A glutamate on a loop of the target, a DUF952 domain-containing protein from Leptolyngbyaceae, was the most distinctive residue of this site, with the starting nanobody's CDR2 gathered around it. Nearby lay a patch rich in aromatic side chains and a helix carrying another glutamate.

The target sequence was: MDVILHITSRSHWQHAQQASAYCADSLDSEGFIHCSTPNQVVWVANTFYQGQSGLVLLCIAPSQVQPELRYDEIETGERFPHIYGPLNLDAVIQVLEFEPDTAGRFVLPGAIAFSRVQTFKLISSRS

The starting nanobody, a VHH of 126 residues, was: EVQLQASGGGLVQAGGSLRLSCAASGRTLRGYDMAWFRQAPGKEREFVTAISGLTGRTSYTDSVKGRFTISRDNAKNTVYLEMNSLKPEDTAVYYCATRMGLYGRFLDIESHYDYWGQGTQVTVSS

Modelled complex:
């Protein structure tokens, strides 16, 4: 499973549903929407979004993204998914609440963690 | 939301020194790239220097190398620009700017910076 994830505010996502496309603020200034893989998103959240409430996690199917999707290298050598255009809403296959705990820290939502664990277990054995 | 406040500008004679500060509020800048840009009267805004939030790597435009030093204090949520051996050509409004450290390796692309301070005037007299 190759889901990619985008952190945004609940209100911004609600606005996008009325506008028929999702445009992150970075799309206007930078030309792309910042995304993360499941292995990256918790680190991103805890680095840049610590303690912020009112967030949702957009779960995006890469094969359904209409704009160009690139995995661009950042300074550390790690590659992150970037969507170079307005995100078509039918590429968003799930929207999850994404709230920090009482210490302001984020963890991977169970819905994503369960899917990834189940996928790996099916491939390698469920022991 | 990040708000940036640049300060420390002023009038100084050529050869003098100044220290600029850029204090952030609204959230921590841990992991954020921080940059200084400057705009002289009648000119386009240009890159001066930046520091990577993830690695601490610095970049400087050629005309300031060896004279300017960028640093950050994450506990104070502040970035500094030490400017030494100032020249009249350094006269400009200096702007601090920041972005999440999730961009590529180039720190000097102005359009990649999402949050900007109001700027502080530096005037270097001959």
């Amino acid at each position: 499973m190759d889901v990619i994830l985008h952190i945004t505010s609940r209100s911004h996502w609600q606005h996008a549903q009325q506008a028929s496309a999702y445009c992150a603020d970075s799309l206007d200034s930078e030309g792309f929407i910042h995304c993360s893989t499941p292995n990256q998103v918790v680190w991103v959240a805890n680095t840049f979004y610590q303690g912020q409430s009112g967030l949702v996690l957009l779960c995006i199917a890469p094969s359904q993204v209409q704009p160009e999707l690139r995995y661009d290298e950042i300074e550390t050598g790690e590659r992150f998914p970037h969507i170079y255009g307005p995100l078509n809403l039918d590429a968003v296959i799930q929207v999850l609440e994404f709230e920090p705990d009482t210490a302001g820290r984020f963890v991977l939502p169970g819905a994503i963690a369960f899917s990834r664990v189940q996928t790996f277990k099916l491939i390698s054995s469920r022991s | 939301e990040v708000q940036l406040q640049a300060s420390g500008g002023g009038l100084v004679q050529a050869g003098g020194s100044l220290r600029l500060s850029c204090a952030a509020s609204g959230r921590t800048l841990r992991g954020y790239d921080m940059a200084w840009f400057r705009q002289a009267p009648g000119k386009e805004r240009e890159f001066v220097t930046a520091i990577s939030g993830l690695t601490g790597r610095t970049s400087y435009t050629d005309s300031v190398k060896g004279r300017f030093t960028i640093s950050r204090d994450n506990a104070k949520n502040t970035v500094y620009l030490e400017m030494n051996s100032l020249k009249p050509e350094d006269t400009a409004v200096y702007y601090c700017a920041t972005r999440m450290g999730l961009y590529g390796r180039f720190l000097d692309i102005e359009s990649h910076y999402d949050y900007w301070g109001q700027g502080t005037q530096v005037t270097v007299s001959s």

All structures and effects on binding here were computed, and none was measured at the bench. Numbering runs sequentially along each chain and follows no antibody scheme.

At the outset, binder S52, T55 and R57 met that loop glutamate, target E75. Binder Y32, L54, M100 and L102 covered the patch around target W43 and F48, while binder Y103 and D114 faced the helical glutamate, target E30. Each mutant was made from the running best, initially this design.

Basically, S to G at position 52 moved predicted binding nowhere. This CDR2 serine had hydrogen-bonded to target E75, which glycine hardly reached. The bond seemed dispensable, perhaps because neighbouring binder residues could still hold the glutamate. The change was not kept.

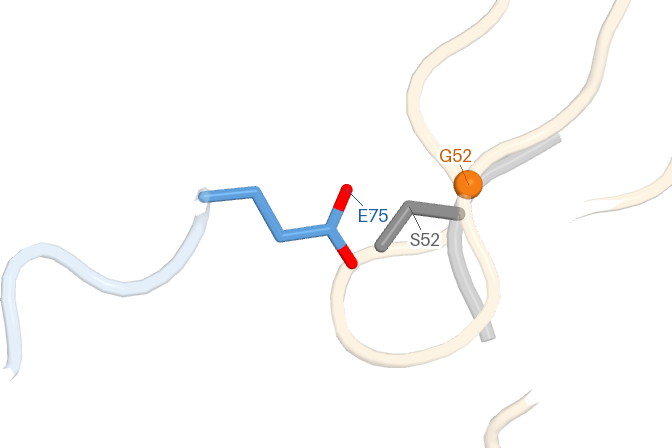
S to G at position 52 beside target E75, with the old side chain in gray, the new in orange and target residues in blue. Here and below, any dashes link polar atoms that lie close in one sampled model; some don't hold up in repeat predictions, and the text doesn't count them.

The mutant with Y to R at position 103 and D to W at position 114 was expected to bind on par with the running best, and was set aside. In CDR3, the tyrosine had rested against target E30, F32 and H34. Arginine gave up H34 but added a salt bridge to E30 and a hydrogen bond to its backbone. Tryptophan lay against target S29 and E30, replacing an aspartate that had bonded to S29 but put a negative charge near E30. Gains and losses may have cancelled.

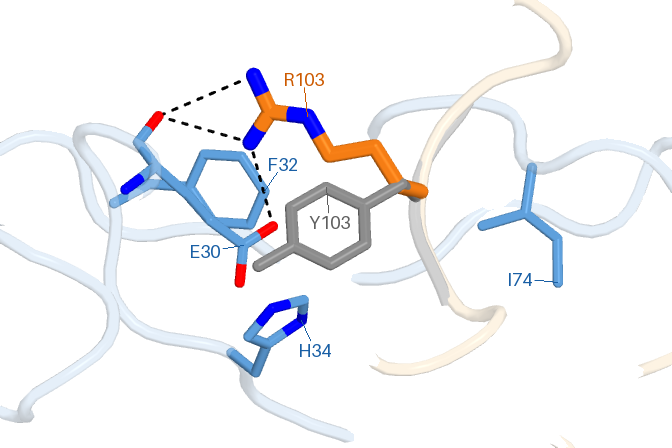
Y to R at position 103, with target E30, F32, H34 and I74.

What S to H at position 52 and T to H at position 55 did together, basically, was reduce predicted binding sharply. Both small CDR2 residues had hydrogen-bonded to target E75. The mutant could not be placed reliably, so crowding of the glutamate by the rings was only an inference. Neither change was kept.

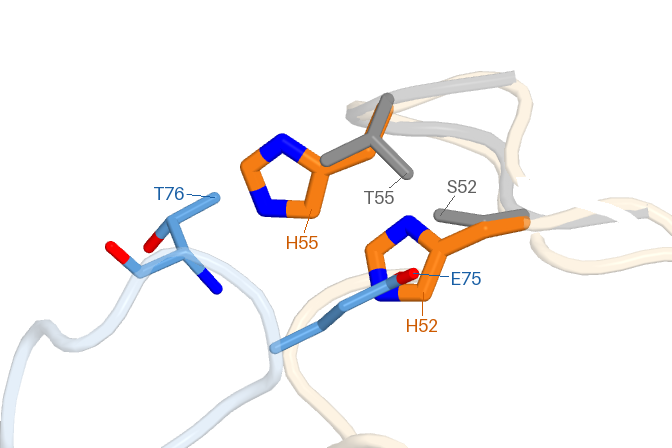
T to H at position 55 and S to H at position 52, laid onto the earlier design's pose, with target E75 and T76.

With T to H at position 55 alone, binding was predicted to be poorer, and threonine stayed. It had both bonded to target E75 and leaned against it, whereas the histidine mutant had no trustworthy binding geometry. This change was therefore costly by itself, and the steeper fall of the preceding pair suggested that histidine at binder position 52 had added to the cost.

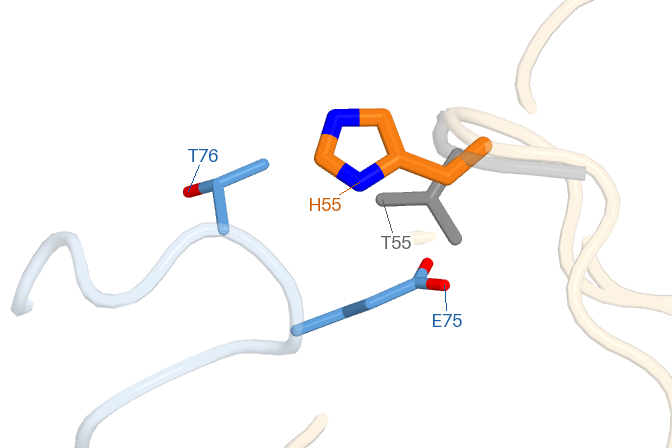
T to H at position 55, with target E75 and T76.

Basically, G to Q at position 31 with L to I at position 102 pushed modelled binding downward, and both were dropped. The CDR1 glycine had only grazed target T47 and F48, while the CDR3 leucine had nestled among target W43, V44, F48 and F80. No dependable complex emerged. Glutamine may have lacked room, or isoleucine, which branches nearer the backbone, may have fitted the hydrophobic patch less well.

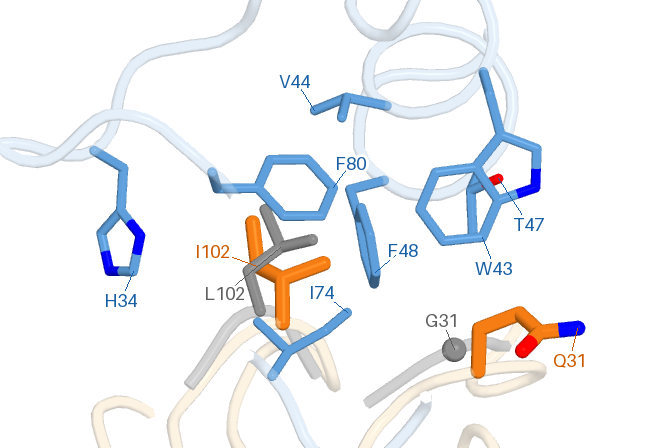
L to I at position 102 and G to Q at position 31, with target H34, W43, V44, T47, F48, I74 and F80.

The mutant with G to L at position 31 and T to N at position 55 was predicted to bind more weakly than the running best, and was discarded. It put bulk where glycine had skirted target T47 and F48, and an amide where threonine had held target E75. Its placement was uncertain. Both replacements of binder G31 had now accompanied a decline, consistent with tight space or a need for glycine's flexibility, but neither was tested alone.

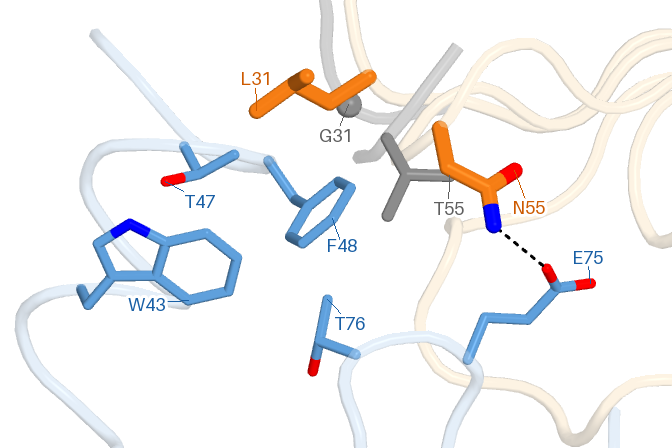
G to L at position 31 and T to N at position 55, with target W43, T47, F48, E75 and T76.

What R to D at position 27 and S to D at position 52 did was cut computed binding severely, so neither went forward. The CDR1 arginine had hydrogen-bonded to the backbone of target F48, and the serine to target E75. Charged aspartate cannot donate such bonds, and at position 52 it would probably repel the glutamate. Without a credible structure for the mutant, that remained chemical reasoning.

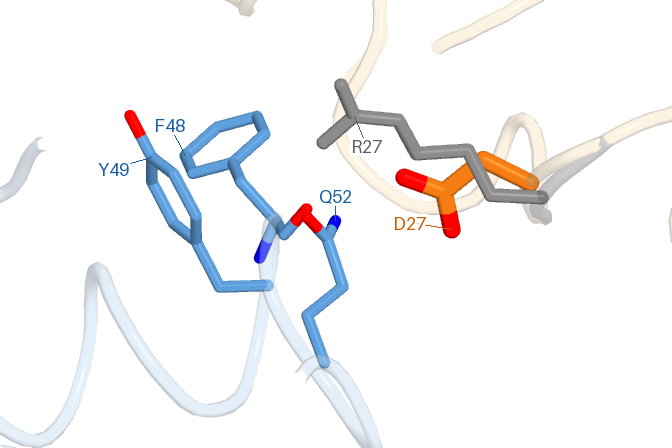
R to D at position 27, laid onto the earlier design's pose, with target F48, Y49 and Q52.

With Y to L at position 32 and S to A at position 111, binding was expected to be poorer, and the running best stood. The CDR1 tyrosine had lain against target F48, while the CDR3 serine had merely brushed target S29 and E30. Losing the contact between aromatic rings seemed the likelier cause, although the changes came together and the mutant's position on the target was unresolved.

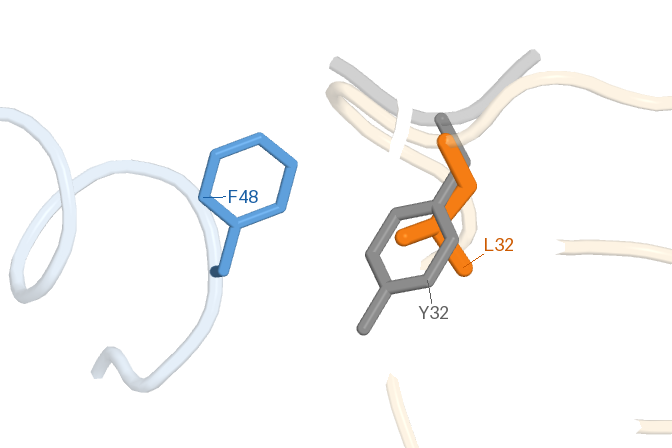
Y to L at position 32, with target F48.

Basically, R to I at position 30 with D to Y at position 114 left predicted binding where it was, and neither was retained. The CDR1 arginine had hydrogen-bonded to target Q50 and the backbone of target N46, while isoleucine only skimmed target T47 and F48. Tyrosine traded the aspartate's bond to target S29 for packing and removed the like charge near target E30. Binder Y103 also gained a backbone-to-backbone hydrogen bond with target E75. The arginine's bonds were apparently either minor or compensated.

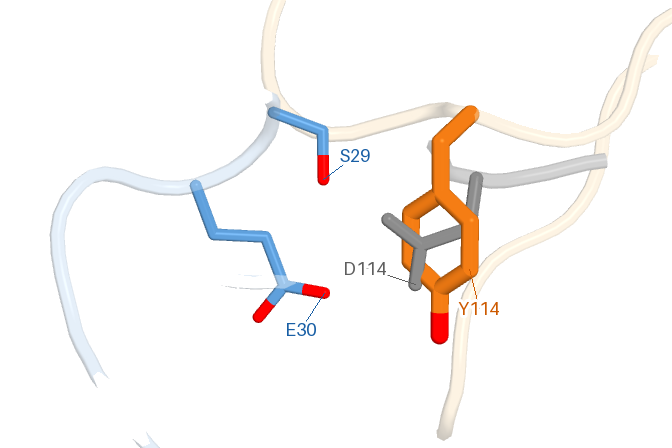
D to Y at position 114, with target S29 and E30.

The mutant pairing R to I at position 30 with R to Y at position 57 was predicted to bind far more weakly, and was rejected. It removed the CDR1 arginine again, along with the CDR2 arginine that formed a salt bridge to target E75, and it found no convincing orientation. Since the isoleucine had just been tolerated, suspicion fell on the lost salt bridge, though the earlier tyrosine at position 114 could have masked a cost.

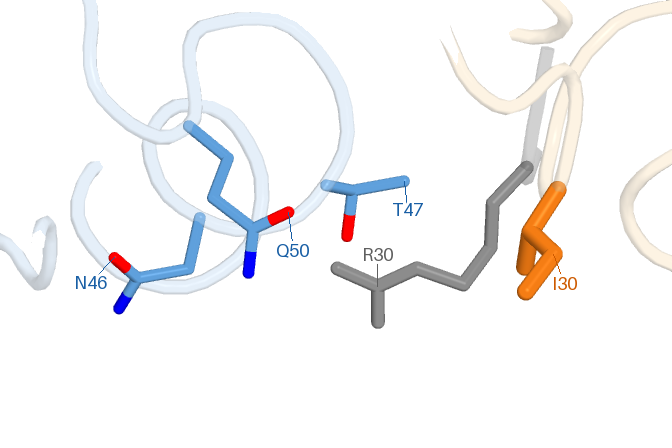
R to I at position 30, with target N46, T47 and Q50.

What Y to W at position 32 and T to L at position 55 did, basically, was boost predicted binding, and this mutant became the running best. Tryptophan kept the contact with target F48, using a broader ring. Leucine gave up threonine's hydroxyl but extended its packing from target E75 to T76. Binder R30 meanwhile lost its bond to the backbone of target N46. Better packing at either position could explain the gain. Position 55 evidently did not require a polar side chain, and leucine may have suited that loop better than histidine or asparagine had.

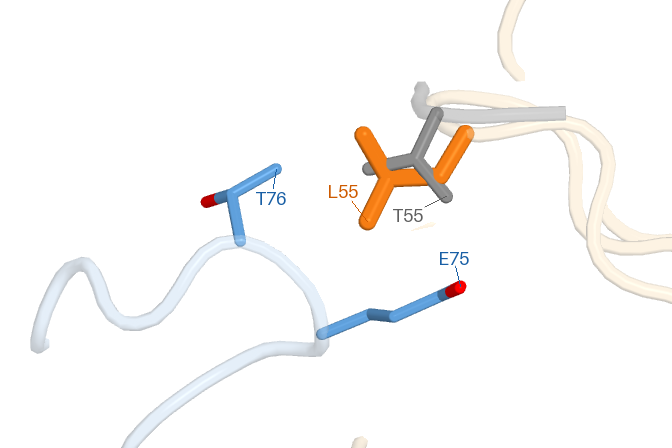
T to L at position 55, with target E75 and T76.

Once H to E at position 112 was made, binding was predicted to be better, and the change was carried forward. The CDR3 histidine had pressed against target E30, whereas glutamate made only glancing contact with target F32. Binder Y103 also lost its packing against target E30. These contacts did not explain the improvement.

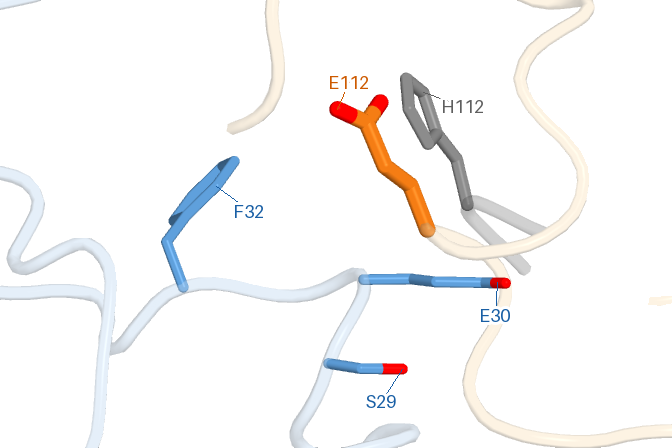
H to E at position 112, with target S29, E30 and F32.

Basically, R to S at position 30 with D to H at position 114 pushed modelled binding upward, giving a new running best. By this stage the arginine only grazed target T47, and serine did the same. The aspartate had been left with a faint contact to target S26, but histidine lay against target E30 and hydrogen-bonded to it. Binder Y103 left target F32 to pack against and bond with E30, and binder S111 gained a bond to the backbone of target S29. This polar network was the likely source of the gain, although neither change was isolated.

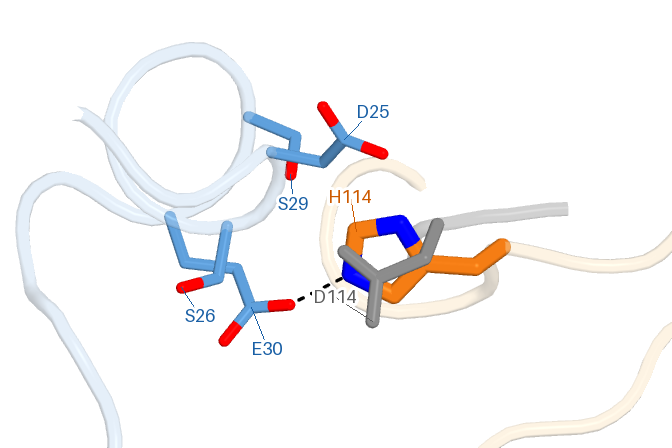
D to H at position 114, with target D25, S26, S29 and E30.

The mutant with G to S at position 104 was expected to bind about as well as the running best, and was not adopted. Both residues sat in CDR3 at the fringe of target E73, I74 and E75. Binder D33 no longer had its like charge close to target E75, while binder E112 lost the packing it had by then made against target E30, possibly an even trade.

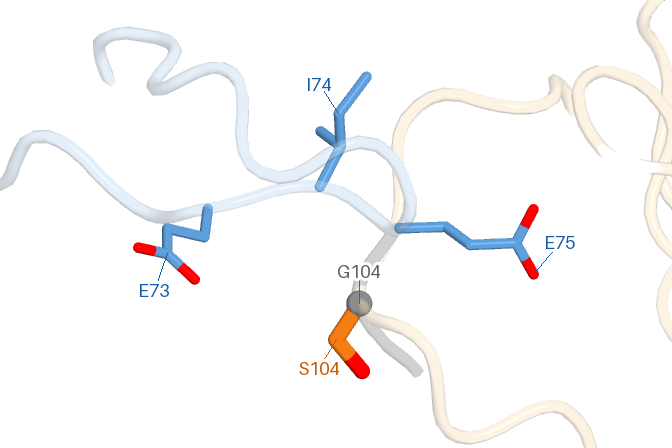
G to S at position 104, with target E73, I74 and E75.

What M to S at position 100 and Y to I at position 103 did was reduce predicted binding drastically, and both were discarded. The CDR3 methionine had covered target F48 and Y49, while serine scarcely reached target E30, H34 and F48. The tyrosine had packed against and bonded to target E30 and H34, with a backbone bond to target E75, and isoleucine kept only the packing on E30. Binder R27, L55 and S111 lost hydrogen bonds too, suggesting that the interface had loosened across all the CDRs.

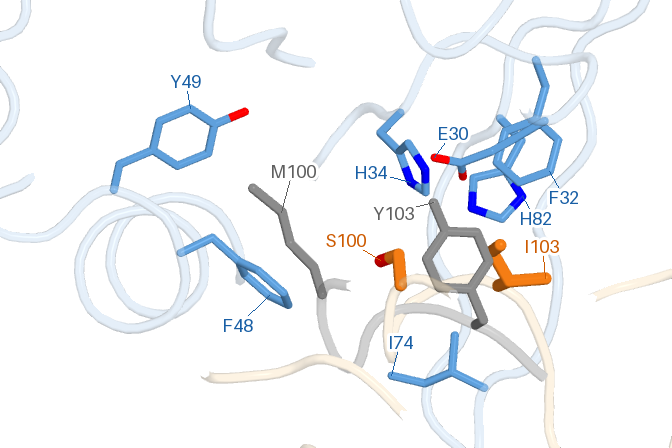
Y to I at position 103 and M to S at position 100, with target E30, F32, H34, F48, Y49, I74 and H82.

With Y to S at position 103 and G to H at position 104, computed binding was far poorer, and the running best was unchanged. Of the tyrosine's contacts, serine preserved only a hydrogen bond to target E30. Histidine brushed target D72, E73 and Y84, a contact as faint as glycine's had been. Binder H114 shifted from target E30 to D25 and S29, binder S111 lost its bond to target S29, and the backbone of binder L102 gained one to target H82. A hydroxyl without the ring seemed insufficient to organise CDR3, though the new histidine could also have displaced the loop.

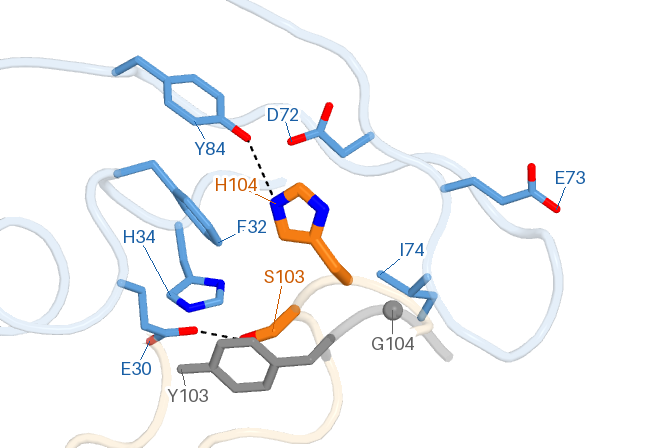
Y to S at position 103 and G to H at position 104, with target E30, F32, H34, D72, E73, I74 and Y84.

Basically, L to Y at position 54 pushed predicted binding steeply downward, and leucine stayed. This CDR2 residue had fitted against target W43 and T76. The mutant could not be positioned with any certainty, but as a lone change it pointed to a space that suited leucine and probably could not take a longer, rigid ring with a polar tip.

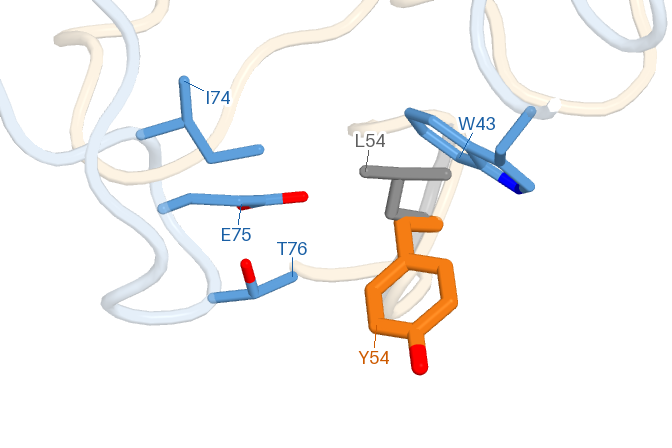
L to Y at position 54, laid onto the earlier design's pose, with target W43, I74, E75 and T76.

The best design overall, predicted to bind far better than the start, carried R to S at position 30, Y to W at position 32, T to L at position 55, H to E at position 112 and D to H at position 114.

Its sequence was: EVQLQASGGGLVQAGGSLRLSCAASGRTLSGWDMAWFRQAPGKEREFVTAISGLLGRTSYTDSVKGRFTISRDNAKNTVYLEMNSLKPEDTAVYYCATRMGLYGRFLDIESEYHYWGQGTQVTVSS

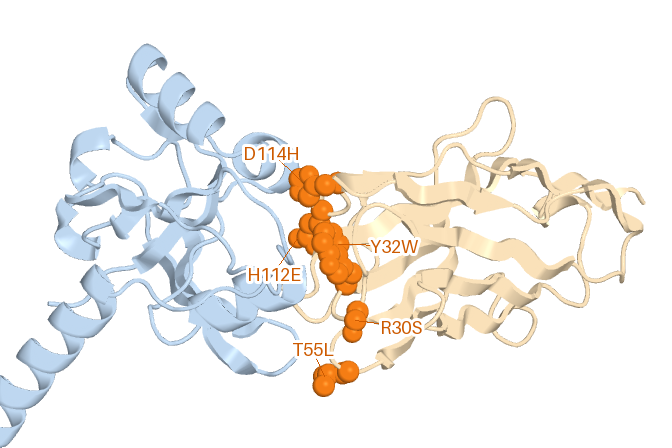
The whole final complex, with the target in pale blue, the binder in pale orange and the side chains that differ from the start as orange spheres.

Taken together, the predictions favored well-fitted hydrophobic side chains over the target's aromatic patch: a large aromatic at binder position 32 against target F48, methionine at 100 against F48 and Y49, and leucines at 54 and 102 against W43. Around target E75 they favored arginine at binder position 57, leucine at 55 and a small residue at 52. Near target E30 they favored rings that could both pack and hydrogen-bond, namely tyrosine at binder position 103 and histidine at 114, with serine at 111 bonding to target S29. Glutamate at binder position 112 was preferred for no clear structural reason, and binder R27 held the backbone of target F48, whereas position 30 did not need its arginine.

The clearest things to avoid, on these predictions, were tyrosine at binder position 54 and histidine at 55, each costly alone. Paired changes argued more tentatively against bulk at 31 or 52, aspartate at 27 or 52, isoleucine at 102, and giving up the ring at 32, the arginine at 57 or the methionine at 100. They also disfavored a short side chain at 103, where the longer arginine had been tolerated in a pair.